# Fitting a nanobody to a patch of strands and loops

The surface this nanobody covers is a patch of β-strands and neighboring loops, with a mix of hydrophobic, polar and charged side chains. It belongs to a protein from the Terrabacteria group that contains a putative pyridoxamine 5'-phosphate oxidase domain. All structures and binding effects here are model predictions, not experimental findings.

The target: MSTQQFTRNIDLDSARDLLERVPRACIGFADAQGPQAQPVTFVWLDKRYFIGIPDAVKRQPDAGQEVVLLVDEGVFFYDLRAVYVRGHVQPTLPPPNAQGSHRWFELFPIKIVAWDYGTLHEVEVPDEH

The starting nanobody: QVQLQESGGGLVQAGGSLRLTCALSERLSRIAALGWFRQPPGKEREFVASLNLGRGITHYTDSVKGRFTISRDNAENTLYLQMNSLKTEDTAVYYCAAVVRSRSNPKDFRLYWGQGTQVTVSS

Modelled complex:
Amino acid sequence: MSTQQFTRNIDLDSARDLLERVPRACIGFADAQGPQAQPVTFVWLDKRYFIGIPDAVKRQPDAGQEVVLLVDEGVFFYDLRAVYVRGHVQPTLPPPNAQGSHRWFELFPIKIVAWDYGTLHEVEVPDEH
Amino acid sequence: QVQLQESGGGLVQAGGSLRLTCALSERLSRIAALGWFRQPPGKEREFVASLNLGRGITHYTDSVKGRFTISRDNAENTLYLQMNSLKTEDTAVYYCAAVVRSRSNPKDFRLYWGQGTQVTVSS
């Protein structure tokens, strides 16, 4: 049993350097005005996902809210890499060496997918993550 | 404003134990996260232990796992750090910290620090 389709999916360990190096991300969440997207400071440490929102910025998810996080890099389509995380956020203490005046949240994942468009290829896919 | 007061520091021989206490001026129902940080002599402040109250999850830095325990007492609005099997490298000023929900805006959380308590572990 199989379905043929193209995938950009890679193993998360192959994107470890992206998580460790890229200090920014975008989060998506819903509020009363609909879907919202926001850049955030990003720190990955001990396999934990921290996002920081500057104190001056009002827009933020609610405690416990389901959000999506995208950590990405690249300029052109075939050099794009990303880690997508769906999960719930909770206010938390700052990660070590955090700088600036931020409110910090920890994202507790329920789904993690890593992508590399430079490895786009055909696979058999029973499931997607 | 929210105030945090550490106590229980002091001088102890290696292998000994201490229990740090952090008294909070705020009810735990307004607190999202609690933790302990420390600043060793001549070094930057570093994470020790945390408790996320929304998830009920604790975390510890690797060097203290199995030796330190973070805990709380809701009735006393108090955070503890039980430190066992102390080593000379545990010498530092220990700070408690809290992430507290604003009374005026329930989406707004602010970080508060205590003033620190000295722990000195002698060989």

Numbering runs sequentially along each chain, without an antibody scheme. Every mutation is in the binder, and each step is compared with the working design, the best one up to that point.

## Step 1: Ala32→Gly and Ile57→Val

Ala32 in CDR1 rests on the target's Pro91, and Ile57 in CDR2 on its Phe108. Shortening both has essentially no predicted effect, so the working design stays. Gly32 only grazes the proline, Val57 still meets the ring, and binder Asp108 gains a salt bridge to target Arg103.

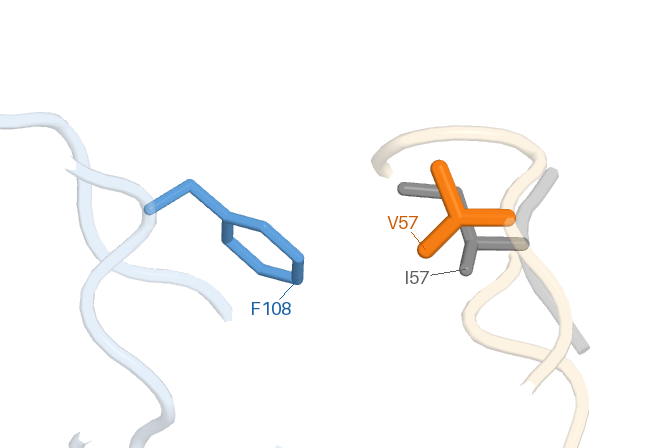
Ile57→Val beside target Phe108, with the old side chain in gray, the new one in orange and the target in blue. The close-ups each come from a single predicted structure, whose polar contacts are dashed; the text follows the consensus of the predictions, so the two can differ.

## Step 2: Ile57→Phe and Arg110→Asn

Ile57 leans on target Phe108, while Arg110 in CDR3 has no lasting target contact. The mutated interface is plausibly far less stable, and the pair is dropped. No reliable complex emerges. A rigid ring may crowd position 57, or Arg110 may support its own loop.

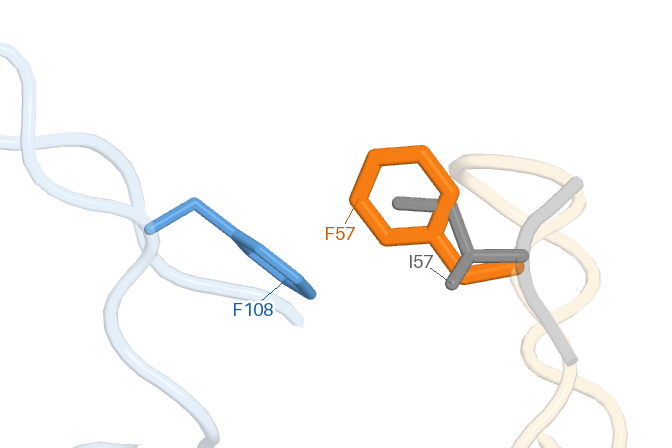
Ile57→Phe with target Phe108.

## Step 3: Leu34→Ala and Asn52→Tyr

Leu34 in CDR1 brushes target Leu93, and Asn52 in CDR2 hydrogen-bonds to the backbone of target Pro91. The predicted verdict is greatly improved binding, and this becomes the working design.

Tyr52 lies against the target's Gln90, Thr92, Glu106 and Phe108, hydrogen-bonding to Thr92 and Glu106. A broad ring with a polar tip suits such mixed surroundings and probably explains the gain, although Ala34, still just brushing Leu93, arrives with it. Binder Phe109 also reaches target Ala63, while binder Ala33 and Arg55 loosen from target Thr92 and Phe108, respectively.

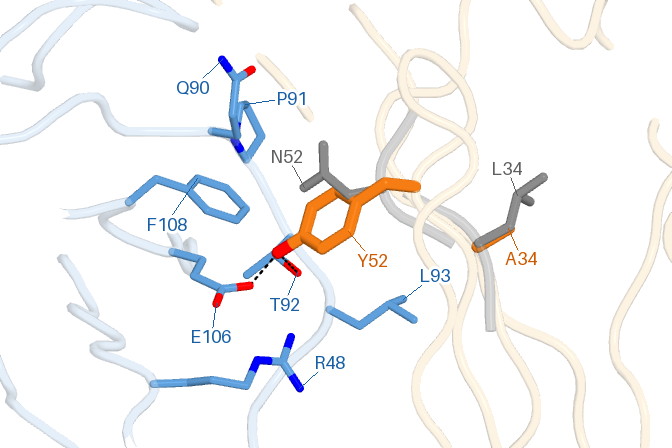
Asn52→Tyr and Leu34→Ala among target Arg48, Gln90, Pro91, Thr92, Leu93, Glu106 and Phe108.

## Step 4: Gly35→Phe and Lys107→Asn

Gly35 in CDR1 grazes target Leu93. Lys107 in CDR3 forms a salt bridge with target Asp62 and a backbone hydrogen bond to target Gln60. These mutations are expected to lower affinity sharply and are discarded. The complex cannot be placed with confidence. Asparagine lacks the charge for that salt bridge, and phenylalanine may not fit a glycine's space.

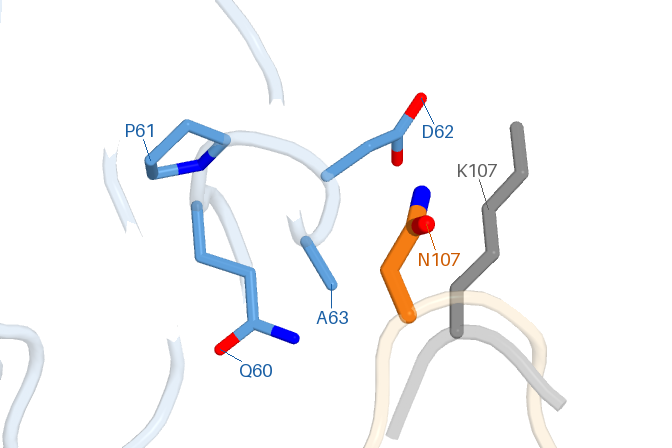
Lys107→Asn laid onto the earlier design's pose, near target Gln60, Pro61, Asp62 and Ala63.

## Step 5: Ala33→Ser and Ala97→Gly

Ala33 in CDR1 lightly touches the target's Pro91, Thr92 and Leu93, and Ala97 in CDR3 skims that same leucine. The prediction for this pair is unfavorable, so it is left behind. Ser33 hydrogen-bonds to the Pro91 backbone, but binder His59 loses its hydrogen bond to target Arg48. The trade may be a poor one, or Gly97 may loosen the base of CDR3.

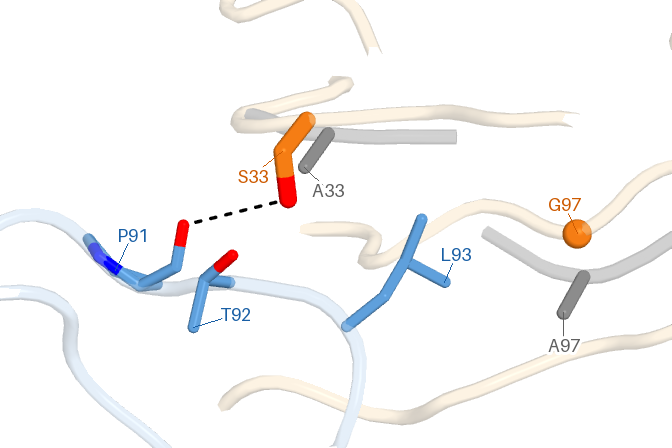
Ala33→Ser and Ala97→Gly with target Pro91, Thr92 and Leu93.

## Step 6: Val99→Pro and Phe109→Ser

Both sites are in CDR3: Val99 covers target Thr92 and Leu93, and Phe109 meets target Ala63 and Pro91. The resulting interface is plausibly much less stable, and neither mutation is kept. There is no dependable pose to inspect. Serine gives up a large hydrophobic surface and proline constrains the backbone, so either could be responsible.

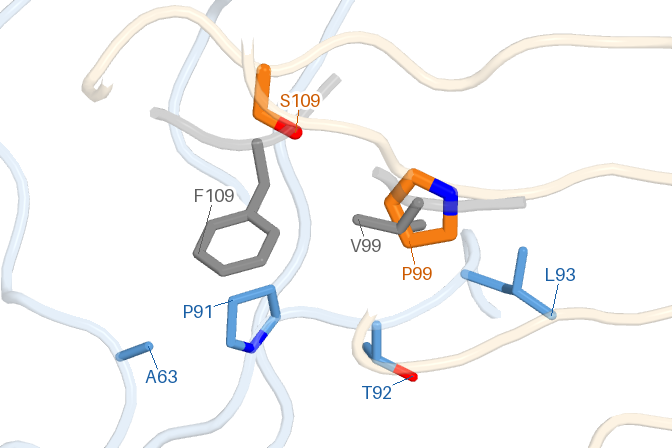
Phe109→Ser and Val99→Pro laid onto the earlier design's pose, with target Ala63, Pro91, Thr92 and Leu93.

## Step 7: Arg55→Tyr and Asp108→Gln

Arg55 in CDR2 just reaches target Phe108, and the binder's Asp108 in CDR3 grazes target Gln60 and Arg103. The computed verdict is roughly unchanged binding, and the working design stands. Tyr55 rests on target Gln90 and hydrogen-bonds to it, while Gln108 only brushes Gln60. Neither original charge seems essential.

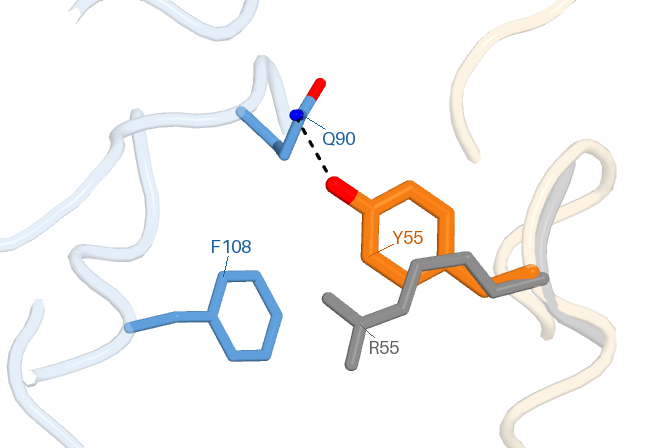
Arg55→Tyr with target Gln90 and Phe108.

## Step 8: Arg55→Val and Ala97→Phe

Arg55 and Ala97 make only glancing contact, with target Phe108 and Leu93, respectively. This combination is expected to lower affinity severely and is set aside. No convincing complex forms in the model. Since position 55 has already accepted tyrosine, the likelier problem is a bulky ring at the base of CDR3.

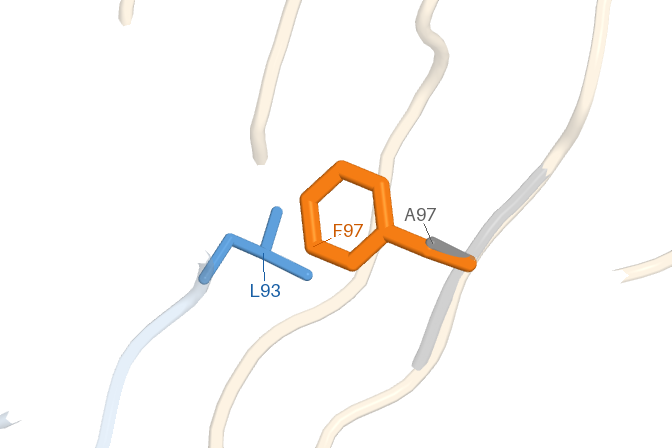
Ala97→Phe laid onto the earlier design's pose, beside target Leu93.

## Step 9: Ser50→Ala and Arg55→Ser

In CDR2, Ser50 skims target Leu93 and Arg55 skims target Phe108. The model finds no appreciable effect, leaving the working design in place. Ala50 keeps its faint contact and Ser55 has no steady partner, suggesting that the original side chains contribute little.

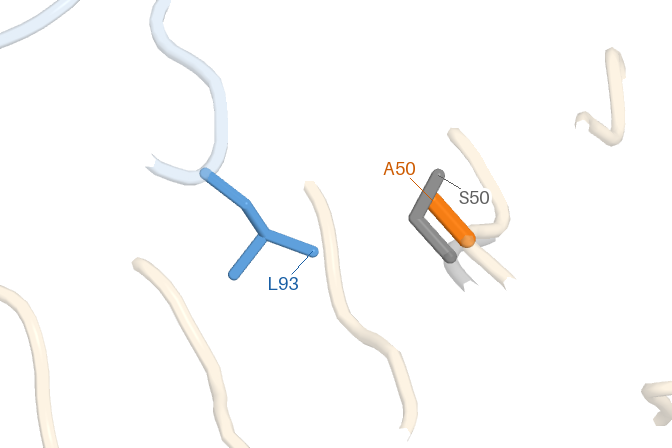
Ser50→Ala beside target Leu93.

## Step 10: Ser50→Ala and His59→Glu

Ser50→Ala returns, again beside target Leu93, now with a change to CDR2's His59, which stacks against target Arg48 and hydrogen-bonds to it. The interface is plausibly far less stable, and the pair is rejected.

The model settles on no trustworthy pose. Ala50 was tolerated in step 9, which points to Glu59. Glutamate might seem a natural partner for arginine, but histidine's ring and hydrogen-bond geometry may matter more here than charge.

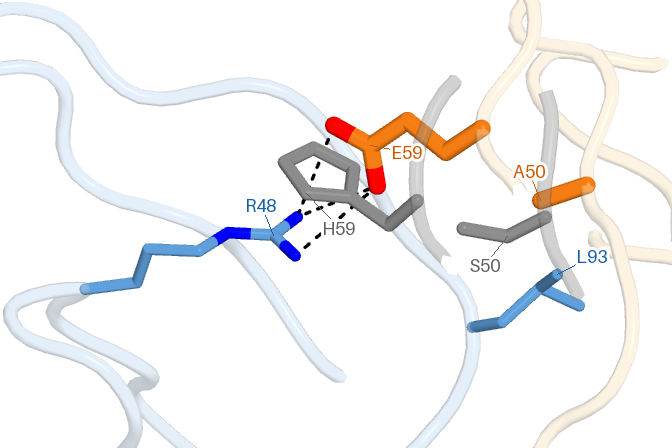
His59→Glu and Ser50→Ala with target Arg48 and Leu93.

## Step 11: Arg55→Ile and Leu111→Thr

Arg55 sits at the edge of target Phe108, and Leu111 in CDR3 lies on target Pro94. The predicted verdict is improved binding, and both mutations join the working design.

Ile55 settles against target Gln90, and Thr111 retains Pro94. Binder His59 adds contact with target Phe108, binder Lys107 presses against target Gln60, and binder Phe109 swaps target Ala63 for Arg103. The gain may come from these scattered adjustments, since Tyr55 also reached Gln90 without a predicted benefit.

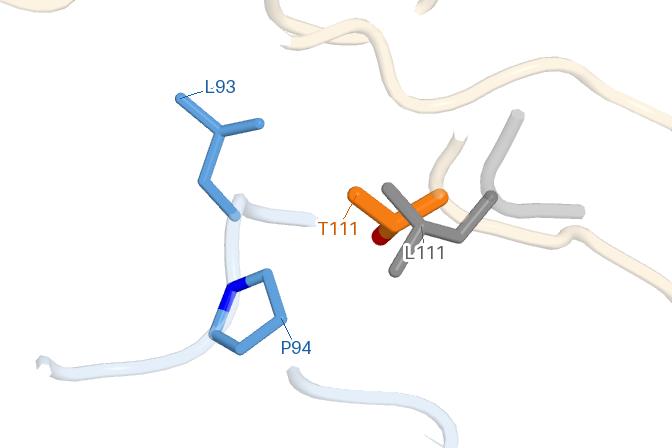
Leu111→Thr with target Leu93 and Pro94.

## Step 12: Ala32→Pro and Ala34→Ile

Ala32 sits on target Pro91, and Ala34 lightly touches target Leu93. These CDR1 mutations are expected to leave affinity about intact and are not adopted. Pro32 and Ile34 reproduce the old contacts, so the extra bulk apparently finds nothing more to grip.

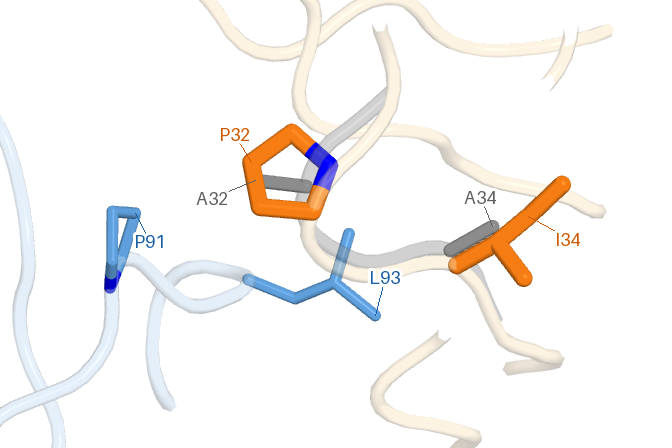
Ala32→Pro and Ala34→Ile with target Pro91 and Leu93.

## Step 13: Gly35→Leu and His59→Ala

Gly35 skims target Leu93, while His59 hydrogen-bonds to target Arg48 and lies against both it and Phe108. The prediction is strongly unfavorable, and the working design stays. No credible pose results. Alanine cannot supply the histidine's interactions, and leucine may crowd position 35, as suspected for phenylalanine. Either could be enough.

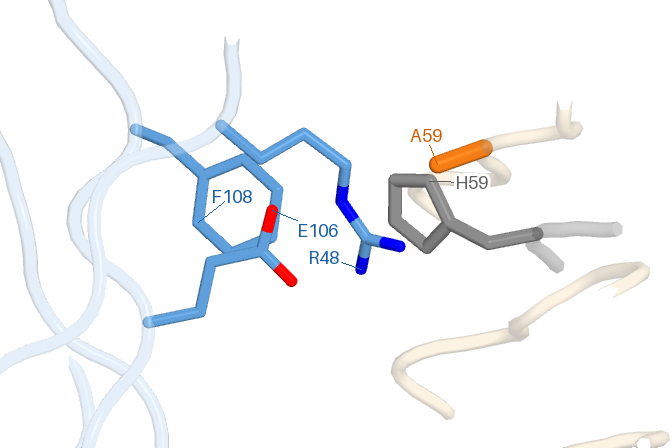
His59→Ala with target Arg48, Glu106 and Phe108.

## Step 14: Ile57→Lys and Asp108→Asn

Ile57 rests on target Phe108, and binder Asp108 grazes target Arg103. The new interface is plausibly as stable as before, so nothing is carried forward. Lys57 still lies on the ring, probably through its aliphatic stem. Asn108 remains peripheral, and binder Lys107 eases away from target Gln60.

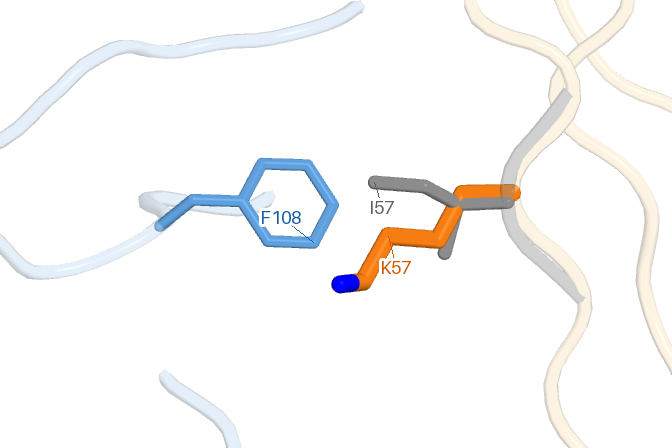
Ile57→Lys beside target Phe108.

## Step 15: Ser50→Asp and Ser102→Gly

Ser50 makes slight contact with target Arg48 and Leu93, while Ser102 in CDR3 has no steady target partner. The computed verdict is improved binding, and both mutations are kept.

Asp50 forms a salt bridge with Arg48, which apparently outweighs the like charge of nearby target Glu106. Gly102 remains out of contact, though it could help by changing the loop's shape.

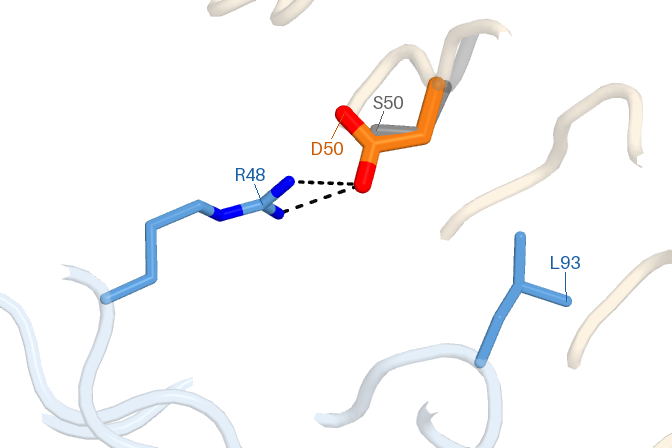
Ser50→Asp with target Arg48 and Leu93.

## Step 16: Tyr52→Trp and Ile55→Met

Tyr52 spans the target's Gln90, Thr92, Glu106 and Phe108, hydrogen-bonding to Thr92 and Glu106. Ile55 touches Gln90 and Phe108. The two mutations are expected to lower affinity and are dropped.

Trp52 covers the same residues but replaces tyrosine's hydrogen bonds with one to the target's Pro91 backbone. Met55 keeps Gln90 and loses Phe108. The missing hydroxyl, the reduced packing or both could explain the decline.

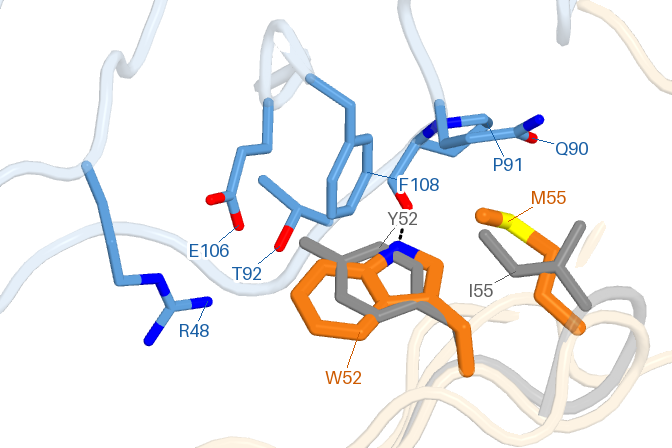
Tyr52→Trp and Ile55→Met among target Arg48, Gln90, Pro91, Thr92, Glu106 and Phe108.

## Step 17: Asp50→Arg and Val99→Ile

Asp50 pairs with target Arg48 close to target Glu106, and Val99 covers target Thr92 and Leu93. The modelled effect is unfavorable, and the working design holds.

Arg50 bridges to Glu106 and touches the target's Phe50, but brings a positive charge beside Arg48. Ile99 keeps valine's contacts, while binder Ile55 loses target Phe108 and binder Phe109 loses target Trp104. Arg48 seems the better charge to complement, although Ile99 may share the blame.

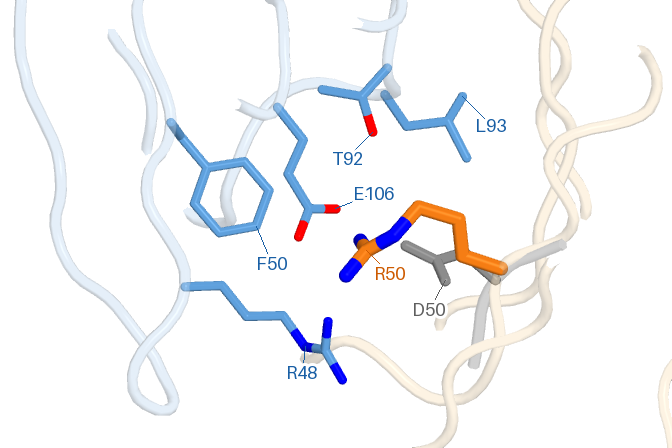
Asp50→Arg with target Arg48, Phe50, Thr92, Leu93 and Glu106.

## The resulting design

The best design overall comes from step 15 and carries Leu34→Ala, Ser50→Asp, Asn52→Tyr, Arg55→Ile, Ser102→Gly and Leu111→Thr. It is predicted to bind far better than the start, with a confidently modelled interface.

Its sequence: QVQLQESGGGLVQAGGSLRLTCALSERLSRIAAAGWFRQPPGKEREFVADLYLGIGITHYTDSVKGRFTISRDNAENTLYLQMNSLKTEDTAVYYCAAVVRGRSNPKDFRTYWGQGTQVTVSS

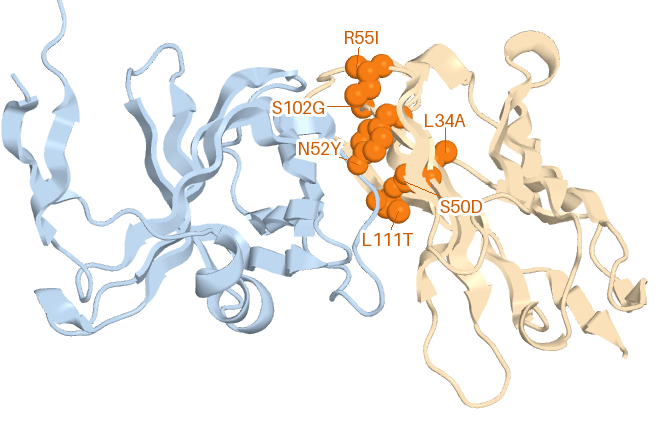
The whole final complex, with the target in pale blue, the binder in pale orange and side chains that differ from the start as orange spheres.

## What this target wants

In the binder's CDR2, the predictions favor tyrosine at 52, with its ring on the target's strands and its hydroxyl available to Thr92 and Glu106. They favor aspartate at 50 and histidine at 59, both engaging target Arg48. Isoleucines at 55 and 57 cover target Phe108, though both positions tolerate some variety.

Along the target's Pro91–Pro96 stretch, the favored design offers mostly nonpolar surface from Ala32, framework Phe37, Val99, Phe109 and Thr111, with Phe109 also reaching target Arg103, Trp104 and Phe105. The binder's Lys107 supplies a positive charge for target Asp62, and its framework Glu44 hydrogen-bonds to target Asn97.

The predictions argue against bulk at binder positions 35 and 97, phenylalanine at 57, proline at 99, a positive charge at 50, and giving up Tyr52, His59, Lys107 or Phe109. Because the mutations come in pairs, each of these preferences remains an inference.